Mutating a minibinder against a DUF4325 domain-containing protein

The target is a DUF4325 domain-containing protein from Vibrionaceae.

Target sequence: MIMKTKIAINKSDLASRRTASVERKALEEAILFGDAVEVDLESVNSISESYSDELFGVLVAKHGLDAFVKQVTILNAKESILRSIAKVIQRREIERKKPFETAENVAMA

Starting minibinder: MSDDADEPSPEEAIDIFRRIARLAVEENSANLAANLDWIAFGLLDELDAPEWRELIDELAEFADEIEDPRARRIFERKLRRVRELVQ

A model of the two together, with the target as the first chain:
């Protein structure tokens, strides 16, 4: 039986990587256990690229996009938030699948 | 310079969206189907409306392969949502 967990982020402006890292831990546990997770972003009006990458992008880099979108569903997010998240996860997935295709993939720091 | 090197090409992003849509079909997954619209949002600035319509038409052909009625309905609804957003 797959358990379902709902995580609501009740902040308007998401910018702190430290906070994103804490939320990522909860999502990562669900992915590893095969649980379904719903992330509710109704309250969110802005998200920095660094927050979006730390919370979602790192999970895609570690586990792959397929596993991420199979287990994680984003709810009630404004379109601008979704566009930021989508760009980050796509970038991470492409980087993950194309190691060493160009030297620039390695020099992202 | 490294910012430019980090951006995916439109073709790569389209391939990702197509792959996830195919997985939703292959697994009869309402969860994967439910994620189709927001995954597309990373592409909306990169494609003109004709390219989106062609992609949506291509993906709609996969809906016939979905055996579970609820997953098929979600899949079709999310594709319709994406089509509305590009207009």
């Amino acid at each position: 039986m797959i358990m379902k967990t709902k995580i609501a982020i009740n902040k308007s402006d998401l910018a702190s990587r430290r906070t994103a890292s804490v939320e990522r831990k909860a999502l990562e546990e669900a992915i590893l256990f095969g649980d379904a997770v719903e992330v509710d972003l109704e309250s969110v009006n802005s998200i920095s690229e660094s927050y979006s990458d730390e919370l979602f992008g790192v999970l895609v880099a570690k586990h792959g996009l397929d596993a991420f979108v199979k287990q994680v569903t984003i709810l009630n997010a404004k379109e601008s938030i979704l566009r930021s998240i989508a760009k980050v996860i796509q970038r991470r997935e492409i980087e993950r699948k194309k190691p060493f295709e160009t030297a620039e993939n390695v020099a992202m720091a | 310079m490294s910012d430019d090197a980090d951006e995916p090409s439109p073709e790569e992003a389209i391939d990702i969206f197509r792959r996830i849509a195919r997985l939703a079909v292959e697994e009869n997954s309402a969860n994967l189907a439910a994620n189709l619209d927001w995954i597309a949002f990373g592409l909306l600035d990169e494609l003109d409306a004709p390219e989106w319509r062609e992609l949506i038409d291509e993906l709609a052909e996969f809906a016939d392969e979905i055996e579970d009625p609820r997953a098929r309905r979600i899949f079709e609804r999310k594709l319709r949502r994406v089509r509305e957003l590009v207009q």

All structures and binding outcomes here are computational estimates, and none has been measured.

The first mutant, F41L, is predicted to bind about as well as the starting design, which remains the baseline. In the binder's second helix, leucine meets the target's E79, L82 and R83 just as phenylalanine does, so an aromatic ring seems unnecessary here.

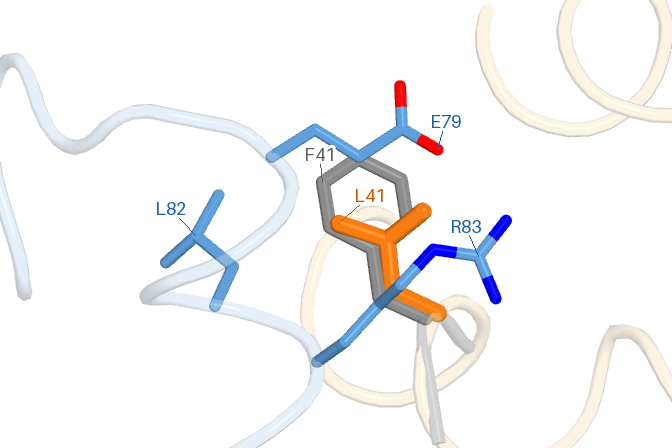
F41L beside target E79, L82 and R83, with the old side chain in gray, the new one in orange and target residues in blue. These views use one predicted model apiece and draw its polar contacts as dashes; only those that persist from model to model count as bonds in the text.

R19T, in the binder's first helix, gives a poorer predicted binder. Arginine forms salt bridges with the target's D66 and E93, despite the positive K97 nearby. Short, neutral threonine keeps no consistent contact, and the lost charge pairing probably explains the decline.

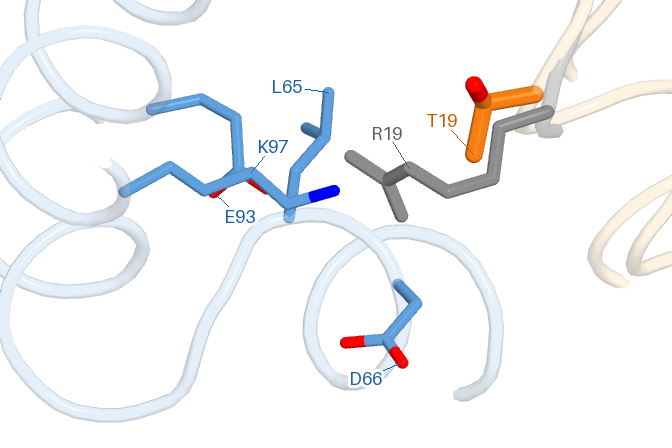
R19T with target L65, D66, E93 and K97.

Combining W38I and G42Q in the second helix makes a far poorer predicted binder. The baseline's W38 fills a hydrophobic patch formed by target V69, I74, L82, I85, A86 and I89, while G42 just brushes target R83, A86, K87 and Q90. The mutant cannot be placed reliably on the target. Isoleucine may fit badly or glutamine may crowd the interface, but their effects cannot be separated.

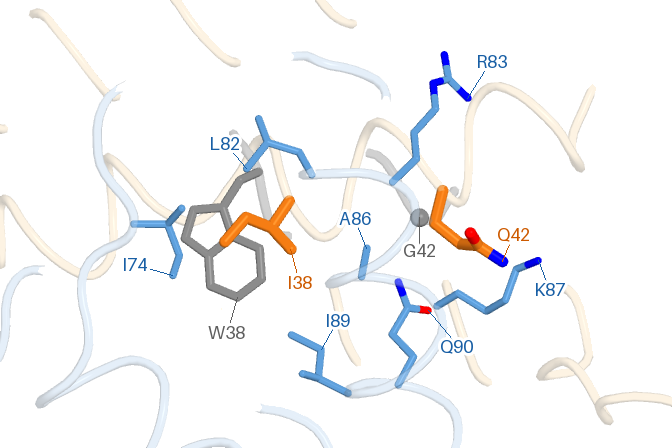
W38I and G42Q with target I74, L82, R83, A86, K87, I89 and Q90.

D6E leaves predicted binding essentially unchanged. In the binder's N-terminal loop, aspartate sits near the target's similarly negative E95, whereas the longer glutamate only grazes target R91. Neither makes a firm attachment, and the baseline stays.

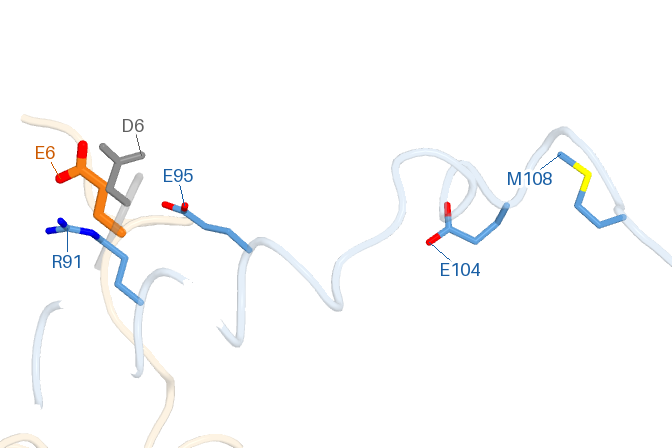
D6E with target R91, E95, E104 and M108.

With I16L and R19S in the first helix, the design is a poorer predicted binder. Isoleucine lies against target Q90, E93 and I94, while leucine meets L65 and Q90. Serine gives up the salt bridges of R19, and binder I20, I39 and F41 also lose contacts. Given the R19T result, serine is a plausible cause, though I16L is not tested alone.

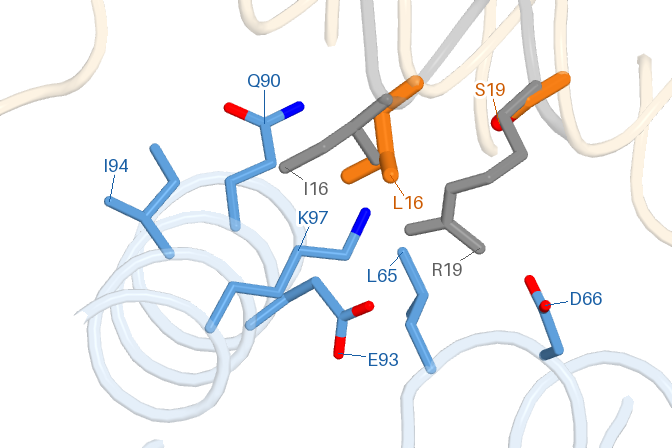
I16L and R19S with target L65, D66, Q90, E93, I94 and K97.

W38L produces a better predicted binder and becomes the baseline. Leucine keeps tryptophan's contacts with target I85, A86 and I89 but covers less of the patch, and the neighboring binder I39 shifts from target V69 to L65. The shrinking contact area does not explain the gain, although a smaller hydrophobic side chain may let the helix seat more comfortably.

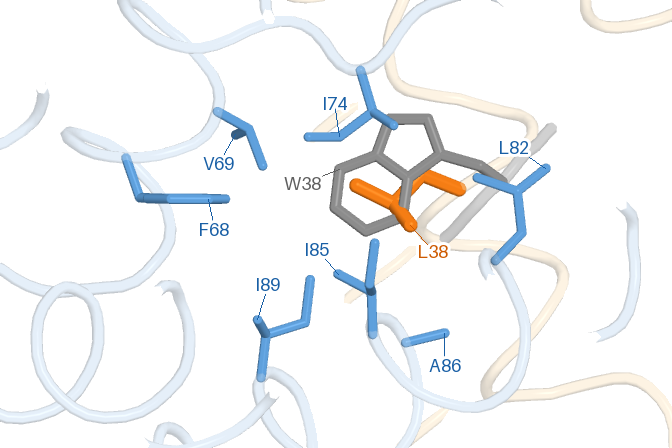
W38L with target F68, V69, I74, L82, I85, A86 and I89.

Shortening a first-helix side chain with E27D makes no appreciable difference to predicted binding. Both acids form a salt bridge with the target's K70, suggesting that this pairing tolerates either length. E27 is retained.

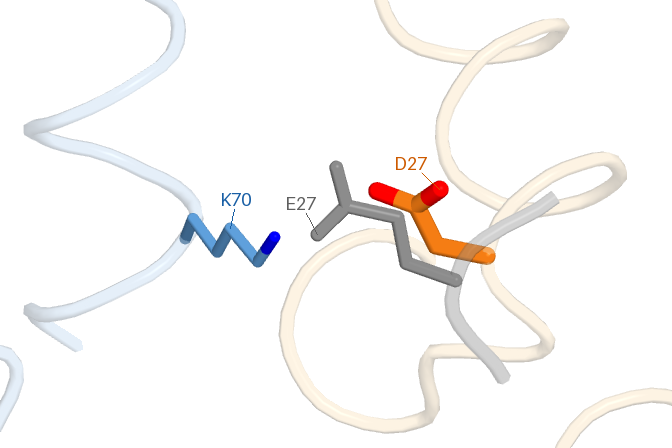
E27D with target K70.

F41L, now made alongside L38, yields a better predicted binder and is carried forward. Leucine lets go of target E79 but holds L82 and R83, while binder I39 regains target V69 and binder L43 reaches Q90. The same mutation was neutral beside W38. Positions 38 and 41 lie about a helical turn apart, so the paired leucines may allow a fit that F41L alone does not. A mutation's value can depend on its neighbors.

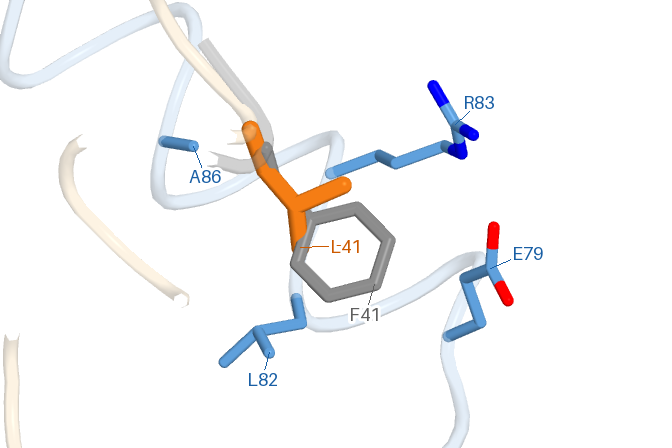
F41L with target E79, L82, R83 and A86.

The second-helix pair A34Y and L38N is a far poorer predicted binder, with no dependable model of the complex. In the baseline, A34 skims target T73 and L38 nestles against target L82, I85, A86 and I89. Polar asparagine is an unlikely match for that hydrophobic surface, but the bulky tyrosine could also be responsible.

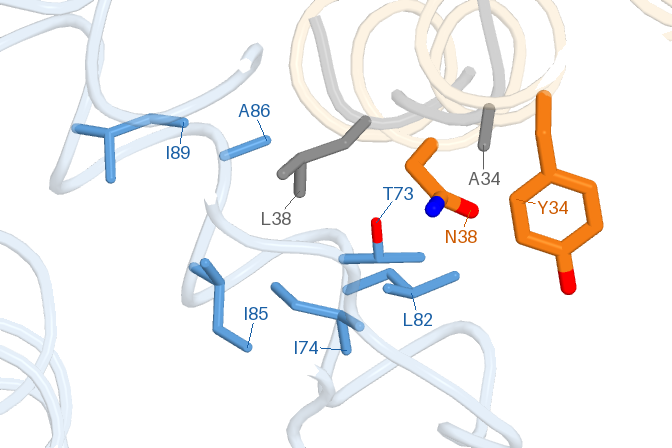
A34Y and L38N with target T73, I74, L82, I85, A86 and I89.

A far poorer predicted binder also results from R19I. Arginine rests against target D66 and pairs with both D66 and E93. Isoleucine makes no lasting contact, so hydrophobic bulk appears to be no substitute for a positive charge here.

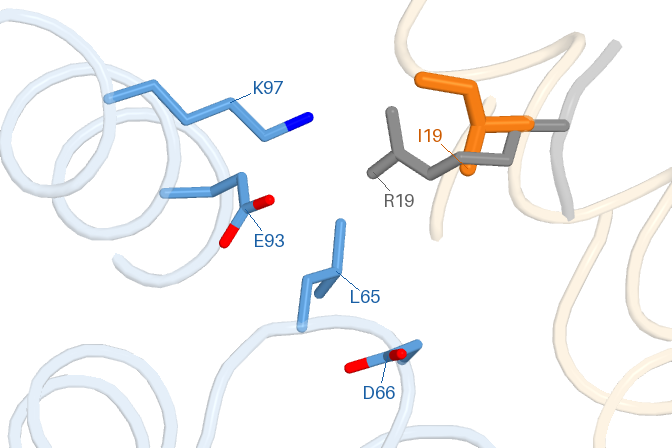
R19I with target L65, D66, E93 and K97.

Removing that side chain with R19G gives a poorer predicted binder. The salt bridges to target D66 and E93 vanish again. Their loss is common to every replacement tried here, though it does not explain why isoleucine fares worse than glycine.

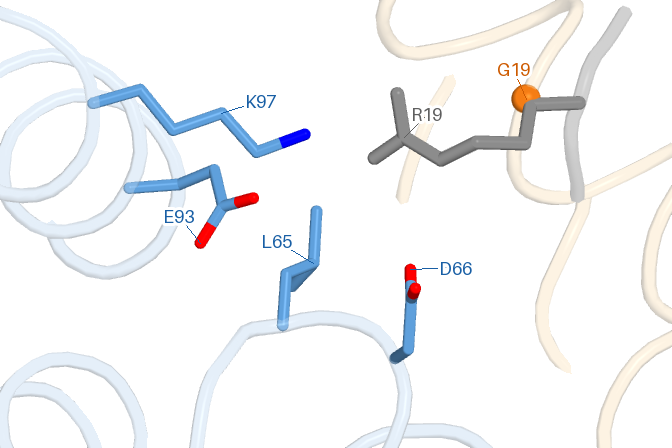
R19G with target L65, D66, E93 and K97.

A5D, in the N-terminal loop, is a poorer predicted binder than the baseline. The backbone of A5 hydrogen-bonds to target K98, but aspartate holds no regular contact, even with a complementary charge. The loop may have shifted, and new backbone hydrogen bonds from binder G42 and L43 to target Q90 apparently do not compensate.

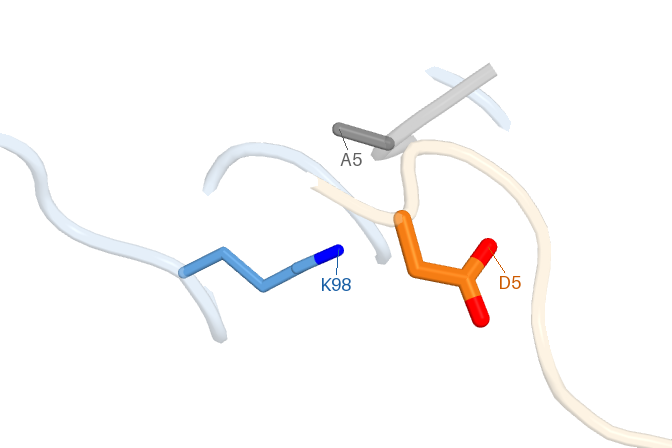
A5D with target K98, the old binder laid onto the new pose.

Next door, D6H is predicted to bind much like the baseline and is not kept. Histidine removes the like-charge pairing with target E95, hydrogen-bonds to it instead, and leans against R91 and E95. These favorable-looking contacts bring no gain, perhaps because the loop is flexible.

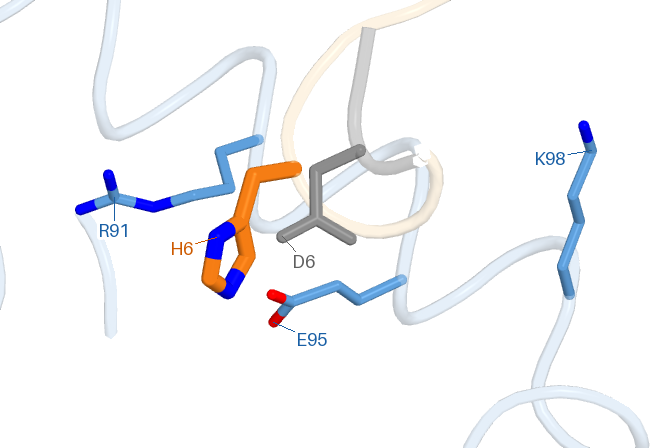
D6H with target R91, E95 and K98.

I16P also leaves the prediction about level, so I16 stays. In this baseline, isoleucine is only lightly in touch with target L65, Q90 and I94. Proline keeps faint contact with L65 and Q90, and binder P8 leaves target I94. Proline usually disturbs helices, so its tolerance suggests that the modelled interface depends little on this position.

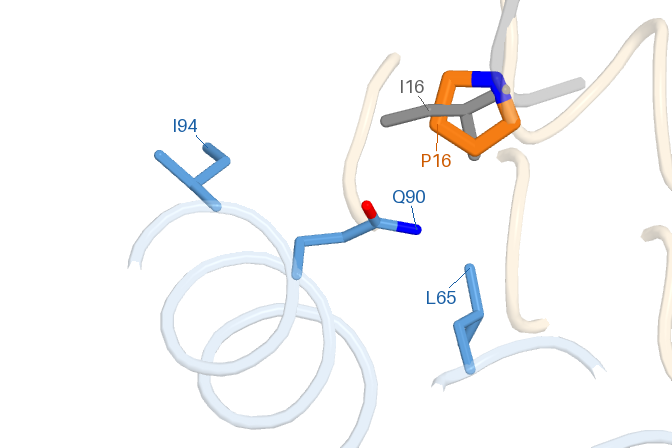
I16P with target L65, Q90 and I94.

Together, I39L and L41Y in the second helix make a poorer predicted binder. Position 39 keeps target L65 but loses V69, while tyrosine adds target E79 to L82 and R83. Binder L43 loses target Q90, although other contacts appear nearby. This reverses much of the rearrangement seen when L41 was adopted, which may explain the decline, but neither mutation is isolated.

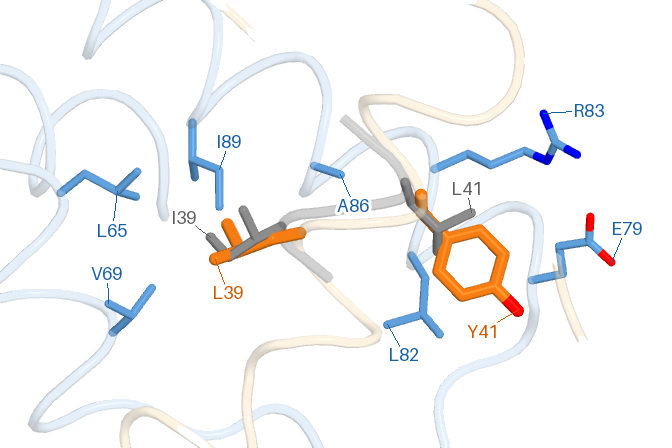
I39L and L41Y with target L65, V69, E79, L82, R83, A86 and I89.

N31I with L32V, early in the second helix, gives a better predicted binder, and both mutations are kept. Asparagine's hydrogen bond to the backbone of target K70 gives way to isoleucine lying against K70 and Q71, while valine preserves leucine's contacts with V69 and K70. Binder L23 and E27 also settle against K70, and binder I20 shifts from target D66 to L65. Lysine has a long nonpolar stem, so enclosing it while its tip pairs with E27 may help. The credit belongs to the pair.

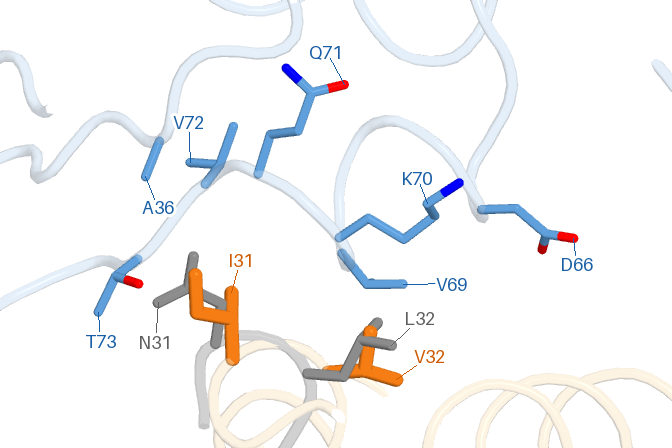
N31I and L32V with target A36, D66, V69, K70, Q71, V72 and T73.

The best design overall carries N31I, L32V, W38L and F41L, and is a far better predicted binder than the start, with a confidently modelled interface.

Final minibinder: MSDDADEPSPEEAIDIFRRIARLAVEENSAIVAANLDLIALGLLDELDAPEWRELIDELAEFADEIEDPRARRIFERKLRRVRELVQ

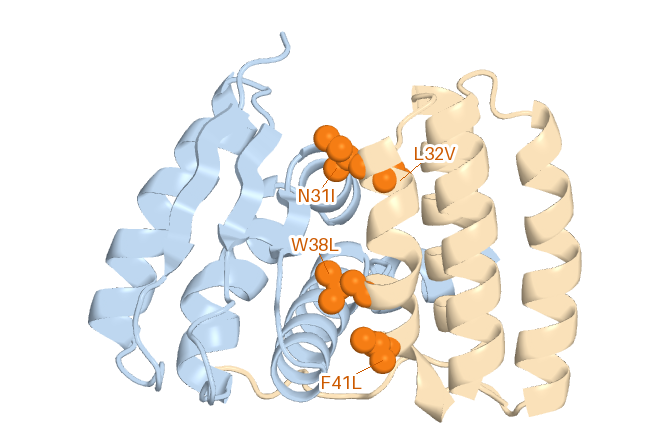
The final complex, with the target in pale blue, the binder in pale orange and side chains that differ from the start as orange spheres.

Against this target, the predictions favor moderately sized hydrophobic side chains along the binder's second helix. Leucines at 38 and 41 cover target L82, R83, I85, A86 and I89, while binder I20 and I39 meet target L65 and V69. The binder's I31 and V32, together with L23, surround target K70.

Among polar positions, the predictions favor arginine at binder position 19, facing target D66 and E93. Either acid serves at 27, opposite K70. Binder N35 hydrogen-bonds to the backbone of target V69 and V72, though its importance is untested.

The predictions argue against neutral replacements at binder position 19 and aspartate at 5, as well as the combinations I38 with Q42, Y34 with N38, and L39 with Y41. Positions 6 and 16 tolerate change without a predicted gain, and a larger side chain or an extra contact does not by itself improve a design.